Reading a minibinder's interface with an Anaerobacillus FeS cluster biogenesis protein

The surface that the binder covers combines a strand near the end of the target chain, a short helical patch and several loops, with both aromatic and basic side chains on offer. It belongs to an FeS cluster biogenesis domain-containing protein from Anaerobacillus, and the sequence shown may be just one domain.

Target: MEILFTEAAHNYINEYLKCEGALLLFYDTDGCGCAVNGVPVLFITSQKDVEMLEQIKTNGIPIYMYKKHTVFFDDQLNIDYVNGRLKLFSKNQVFVHKMAFKKLENHE

Starting minibinder, 88 residues: GVSEEEIERQDRLMGKLRFFIKKNFKGYEVKTEQDEKYNYFTIKPDYKNIEKFFRKLVKLYRLLKPFKEFDMYRNKDGNVRVEIRLLQ

Modelled complex:
Amino acid sequence: MEILFTEAAHNYINEYLKCEGALLLFYDTDGCGCAVNGVPVLFITSQKDVEMLEQIKTNGIPIYMYKKHTVFFDDQLNIDYVNGRLKLFSKNQVFVHKMAFKKLENHE
Amino acid sequence: GVSEEEIERQDRLMGKLRFFIKKNFKGYEVKTEQDEKYNYFTIKPDYKNIEKFFRKLVKLYRLLKPFKEFDMYRNKDGNVRVEIRLLQ
């Protein structure tokens, strides 16, 4: 699996990372109420070395996923910033046109 | 144009649909495609368990109903084809 950022997405996201943290592409499978089932969310996280996380091949920005979530996507994903929105898509489909982008929180 | 609310609604509906297909048609041949107008899913039937397949199709159809424009039909190859109109 590979995730590629366009230049626009790279610039937008880096404004928020400020050389710290990493990205987590999250796909809620458990219905915990943190996100809508089946709608990806992009989190900013400081946790890079958690055993259940996999670092995803990318063109610059460190990005992780839970291993169990990768099966819901295609082998190559793209993240673009267009019309003020982060868009997640592959050659075959658009997974989300307006992807939420926020800091990872434990609860509420 | 298309409002932010319509985009978010479509994203939620497609997300639920993709999740449902992945969970409930695990082990089936499923193909996903997109052109400039439509998102497509093509599902090969399991003729050895055809009643279960039809029950899954009924549930799938219920997830399609909220879309403004969709179709579900059997194509020339005997596969179930789902078409969902892209926004814009």

All structures and outcomes here are computed, not measured. Each candidate is made from the incumbent, the best design so far, and compared with it. Mutations are always in the binder.

1. D11, in the binder's first helix, rests against target V96 and H97 and hydrogen bonds to the H97 side chain and the H97 and K98 backbone. Is the predicted effect of D11F on affinity positive, negative or null? Result: Strongly negative. The model cannot place this candidate reliably. Phenylalanine cannot reproduce the carboxylate's hydrogen bonds, which probably anchor the helix.

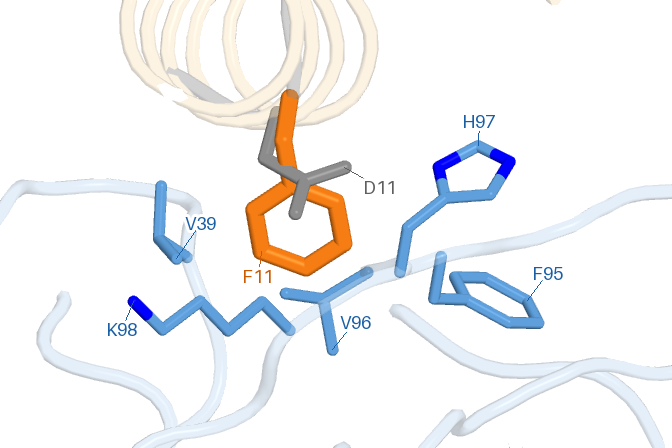
D11F laid onto the earlier design's pose near target V96, H97 and K98, with the old side chain gray, the new one orange and target residues blue. Each close-up shows one of several predicted models, with close polar atoms joined by dashes; only those that persist from model to model count as bonds in the text.

2. Binder R18, on the same helix, hydrogen bonds to target Q93 and the V94 and F95 backbone, and lies against Q93 and F95. What is the expected effect of R18Y? Result: It is expected to diminish binding. Tyrosine keeps the packing but bonds to the target's F72 backbone instead, and binder K22, T32 and Q34 each lose a contact. The ring seems a poor substitute for a flexible donor reaching the strand.

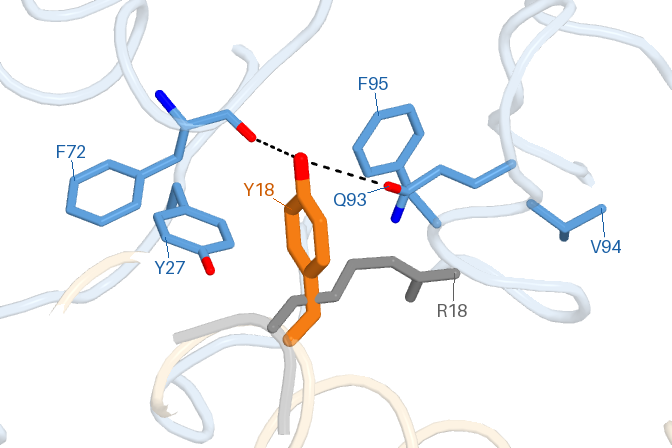
R18Y with target F72, Q93, V94 and F95.

3. Binder E8, also helical, leans on target K98 and forms a salt bridge with it. Does E8D bring stronger predicted binding? Result: No, it roughly matches the incumbent, which stays. The shorter acid keeps the bridge without the packing, while binder F19 gains contact with target N37. Charge may matter more than length here.

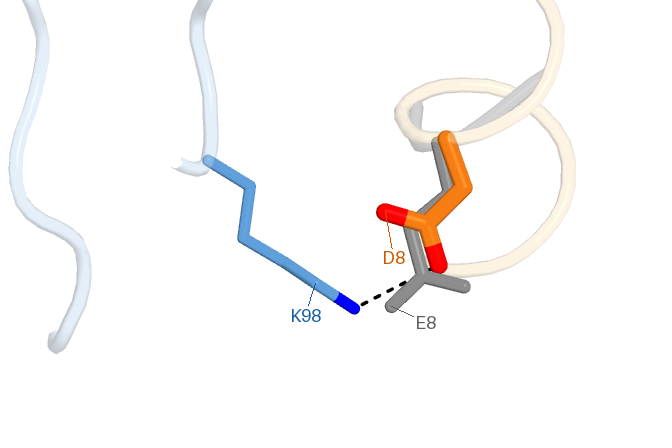
E8D with target K98.

4. In the first helix, binder E4 forms salt bridges with target R85 and K98, and F19 sits against target Y27, T29 and F72. In which direction does E4Y+F19L push predicted binding? Result: Sharply downward. No dependable complex emerges. Losing the charge pairing, the aromatic ring or both could be responsible.

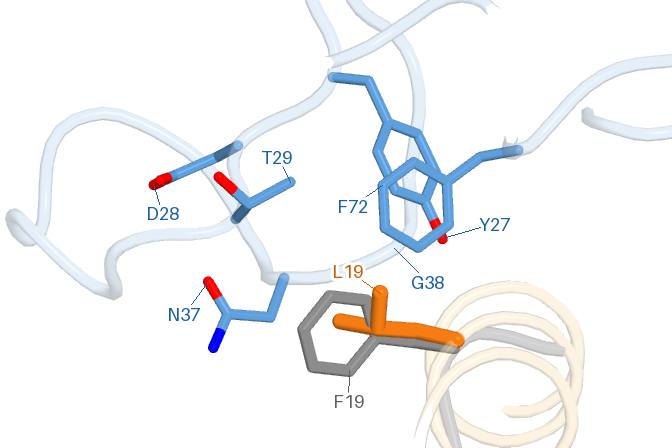
F19L laid onto the earlier design's pose near target Y27, T29 and F72.

5. Helical K16 of the binder grazes target V36 and N37, while T32, on the first strand, contacts target Q93. Is K16R+T32I predicted to outperform the incumbent? Result: Yes, and it becomes the new incumbent. R16 only brushes N37, and I32 still meets Q93. Isoleucine suits a strand and offers more nonpolar surface, but the contacts do not explain the gain or assign it to either mutation.

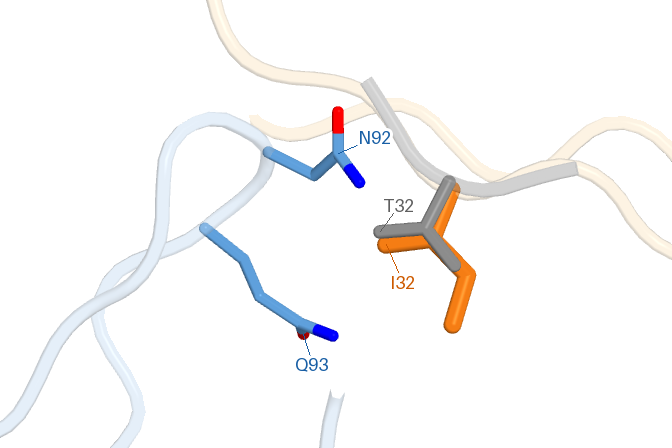
T32I with target N92 and Q93.

6. Binder Q34, on the first strand, pairs backbone to backbone with target N92, touches Q93 and hydrogen bonds to the V94 backbone. What is the verdict on Q34N: tighter, looser or the same predicted binding? Result: Looser. Asparagine keeps the N92 pairing and Q93 contact but bonds to the Q93 backbone instead. It is probably too short to reach V94.

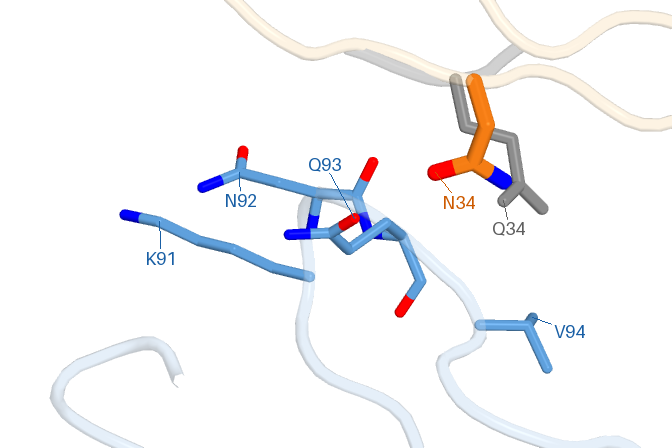
Q34N with target N92, Q93 and V94.

7. The incumbent's R18 bonds to target Q93 and the V94 and F95 backbone, and rests on F95. Is the computed effect of R18L on affinity positive, negative or null? Result: Negative. Leucine merely lies against Q93, and binder K22 loses its bond to the target's V71 backbone. Nonpolar contact apparently cannot replace the hydrogen bonds.

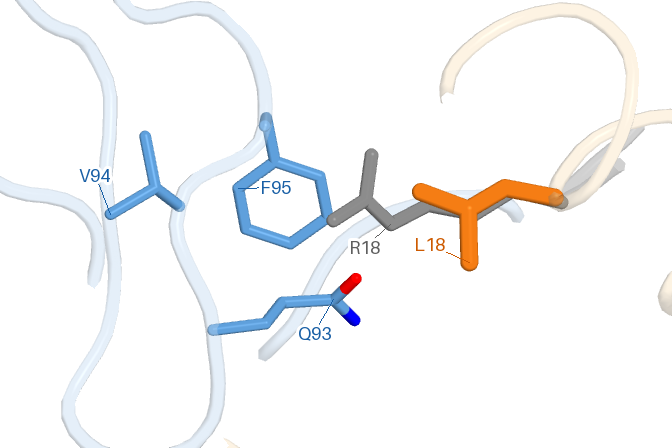
R18L with target Q93, V94 and F95.

8. R18I puts a side chain branched near the backbone in place of the same arginine, with its bonds to target Q93, V94 and F95. What effect is expected? Result: Diminished binding is expected. Isoleucine hardly reaches target F72 and Q93, and binder K22 again loses its V71 bond. Both reach and a donor group are missing, which likely accounts for the drop.

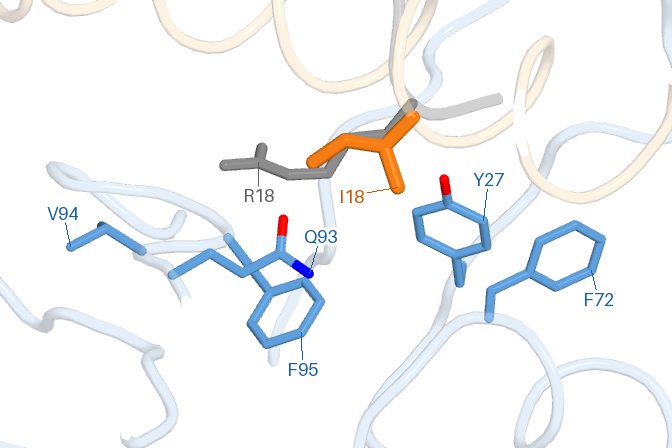
R18I with target F72, Q93, V94 and F95.

9. Binder E4 pairs its charge with target R85 and K98. Does E4D bring stronger predicted binding? Result: Yes, and the mutation is carried forward. Aspartate keeps both salt bridges and also settles against K98, although binder Q34 loses its packing with target Q93. The shorter acid may hold its charge in place with less flexibility to give up.

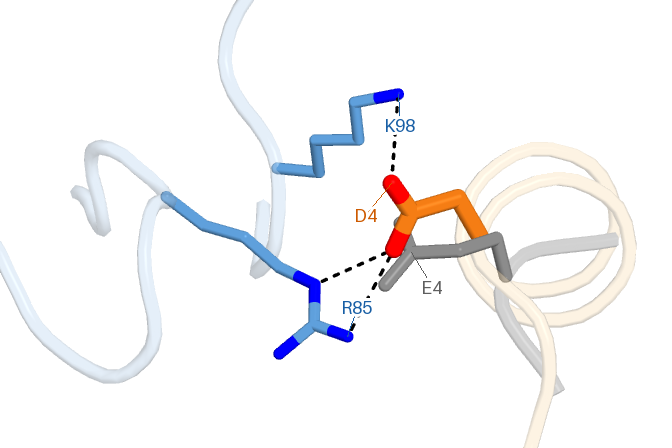
E4D with target R85 and K98.

10. Binder D4 now engages target R85 and K98, while helical K22 bonds to the target's V71 backbone and lies against F72. Which way does D4N+K22S push modelled binding? Result: Far downward. N4 still touches K98 and S22 still touches F72, but the salt bridges and V71 bond vanish, as does binder I7's contact with R85. Either polar loss could matter, and this pair cannot separate them.

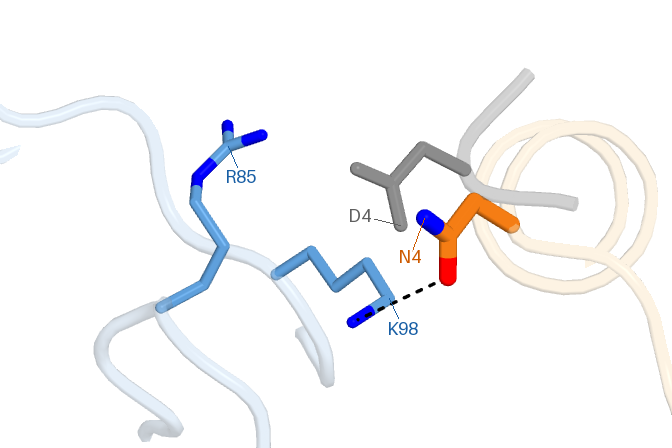
D4N with target R85 and K98.

11. Binder D4 bridges to target R85 and K98, and Q34 bonds to the target's N92 and V94 backbone while resting on V94. Is D4E+Q34E predicted to outperform the incumbent? Result: No, it falls far short. The model finds no trustworthy arrangement. E4 allowed one in earlier designs, so suspicion falls on placing an acid beside the target's backbone carbonyls at position 34, though Q34E is not tested alone.

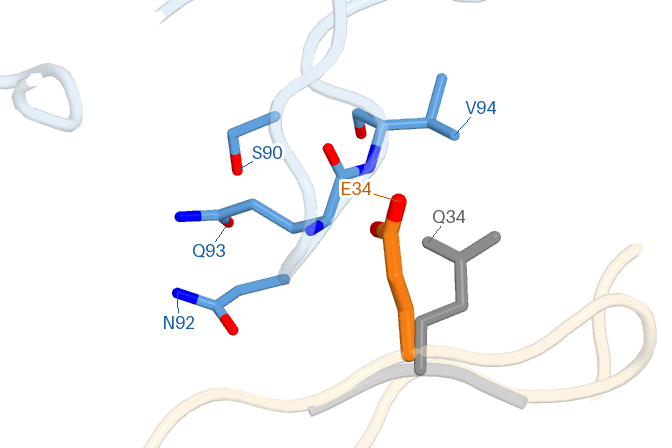
Q34E laid onto the earlier design's pose near target N92, Q93 and V94.

12. Q34M removes the binder amide that bonds to the target's V94 backbone, next to the pairing with N92. Is predicted binding tighter, looser or the same? Result: Tighter, making this the incumbent. Methionine retains the backbone pairing and lies along N92, Q93 and V94. Its long, uncharged side chain seems to gain more through packing than the lost hydrogen bond supplied.

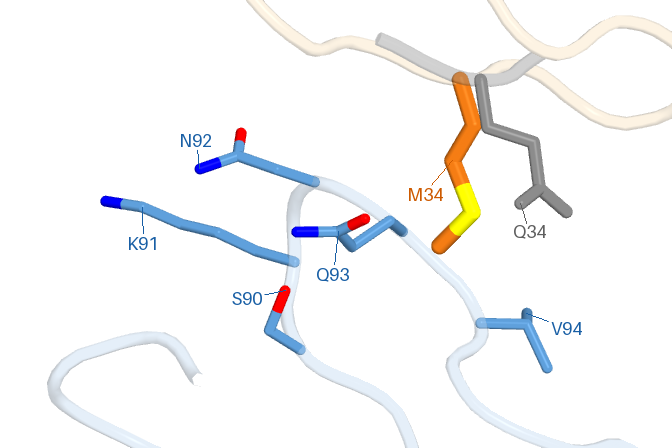
Q34M with target N92, Q93 and V94.

13. Binder V2, in the opening loop, makes only glancing contact with target R85. Is the predicted effect of V2A on affinity positive, negative or null? Result: Negative. Alanine grazes R85 much as valine does, so the contacts offer no explanation.

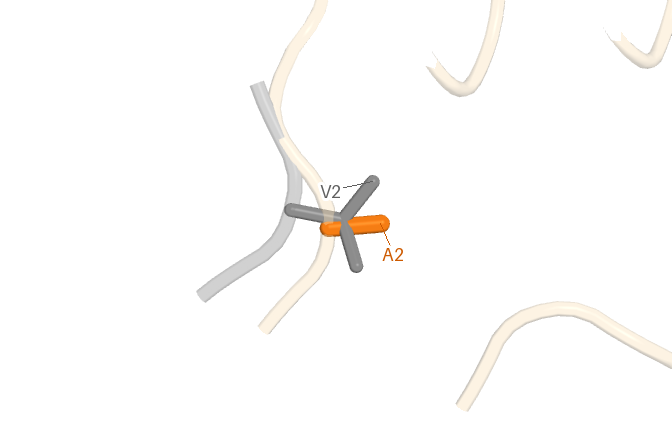
V2A, with no target residue close enough to be drawn.

14. Binder F19 nestles against target Y27, T29 and F72, and K22 touches F72 and bonds to the V71 backbone. What is expected of F19Y+K22R? Result: Binding is expected to diminish. Y19 keeps the packing and adds a bond to the T29 backbone, while R22 keeps F72 but loses V71. That loss, or the cost of burying a hydroxyl, may outweigh the new bond.

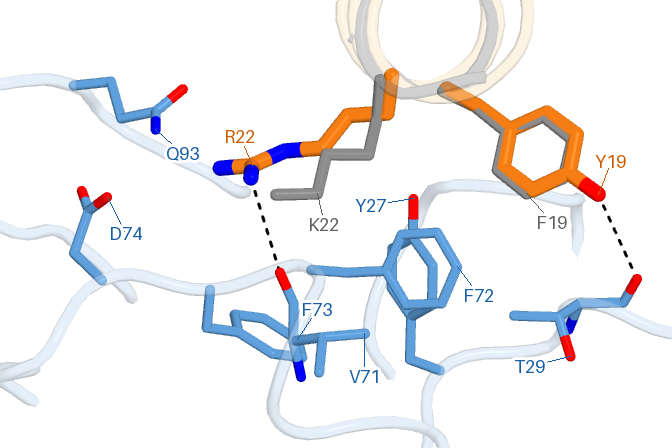
F19Y+K22R with target Y27, T29, V71 and F72.

15. On the binder's first strand, I32 contacts target Q93 and E33 skims target N92. Does I32L+E33T bring stronger predicted binding? Result: No, it weakens greatly. Both new residues keep similar contacts, but binder M34 loses its packing along N92, Q93 and V94. M34 gains a backbone pairing with V94, and binder E36 gains contact with V94 and a salt bridge to target K87. The strand appears to shift, and the additions may not repay the lost packing.

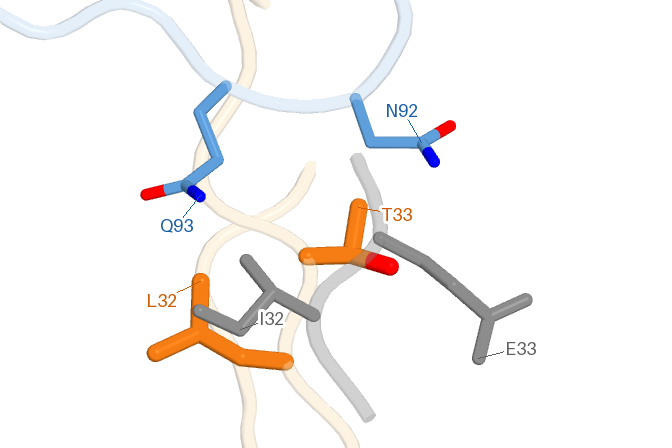
I32L+E33T with target N92 and Q93.

16. Binder M34 pairs with the target's N92 backbone and stretches along N92, Q93 and V94. In which direction does M34N push predicted binding? Result: Steeply downward. Asparagine makes only a bond to the Q93 backbone, losing both pairing and packing. As with Q34N, the side chain seems too short for this site.

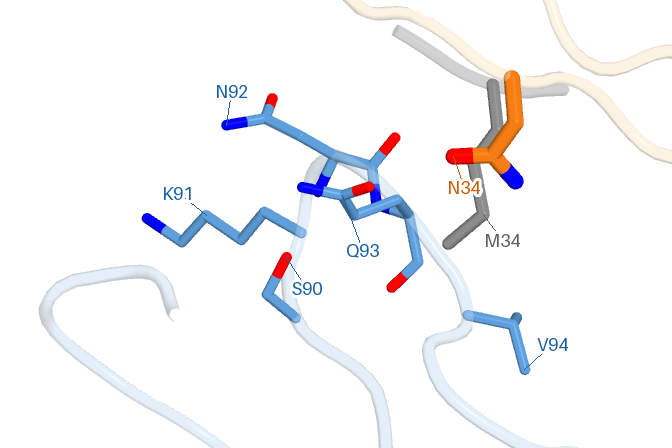
M34N with target N92, Q93 and V94.

17. Binder R18 still bonds to target Q93 and the V94 and F95 backbone, and lies on F95. Is R18K predicted to outperform the incumbent? Result: No, it is about on par, and arginine stays. Lysine keeps the Q93 and V94 bonds but lets go of F95, while binder F19 picks up target N37. A long, positively charged donor appears sufficient, which fits the poorer showing of tyrosine, leucine and isoleucine.

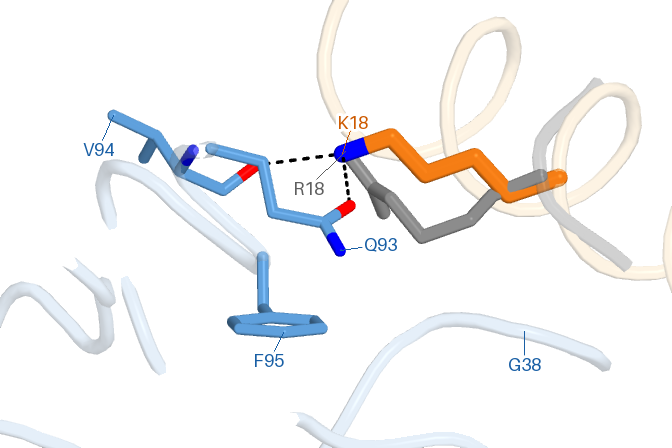
R18K with target Q93, V94 and F95.

18. Binder F19 meets target Y27, T29 and F72, whereas R74, on the binder's third strand, has no lasting target contact. Is the predicted verdict on F19Y+R74L tighter, looser or the same? Result: Looser. Y19 keeps those partners and adds target V36, and L74 also stays off the interface. The contacts do not explain the decline. Both F19Y candidates lose ground, which hints that the hydroxyl is unwelcome, but each carries a second mutation.

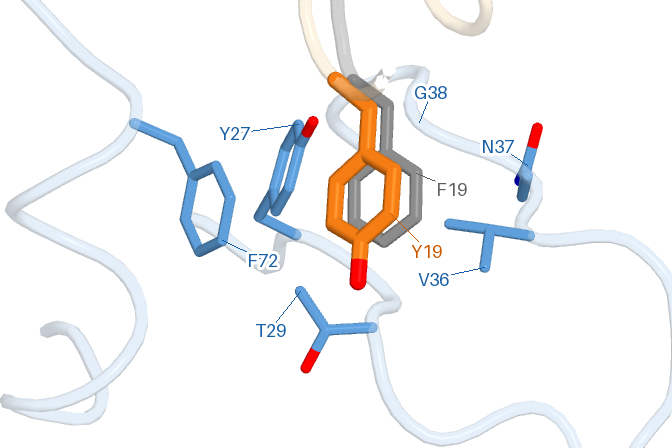
F19Y with target Y27, T29, V36 and F72.

The best design is candidate 12, carrying E4D+K16R+T32I+Q34M. It is predicted to bind far better than the starting design, and its interface is modelled with confidence.

Final design: GVSDEEIERQDRLMGRLRFFIKKNFKGYEVKIEMDEKYNYFTIKPDYKNIEKFFRKLVKLYRLLKPFKEFDMYRNKDGNVRVEIRLLQ

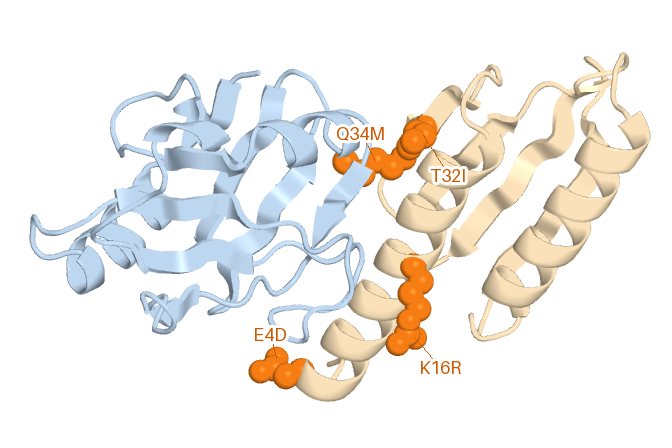
The final complex, with the target pale blue, the binder pale orange and the side chains that differ from the start as orange spheres.

Along the binder's first helix, the predictions favor acids facing the target's basic residues. Aspartate beats glutamate at position 4, opposite R85 and K98, and either serves at position 8. Position 11 favors aspartate over a bulky ring for bonding to target H97 and K98. Position 18 calls for arginine or lysine to reach target Q93 and V94, rather than an aromatic or branched hydrophobic residue. F19 and K22 are best retained at the patch around target F72, although neither is tested alone.

On the binder's first strand, the predictions favor methionine at position 34, lying along target N92 to V94 with its backbone pairing intact. Asparagine there is best avoided, and possibly glutamate too. I32 and R16 earn their place only as a pair. Changes that neutralize position 4 or disturb the strand warrant caution, and even peripheral V2 is better left as valine than trimmed to alanine.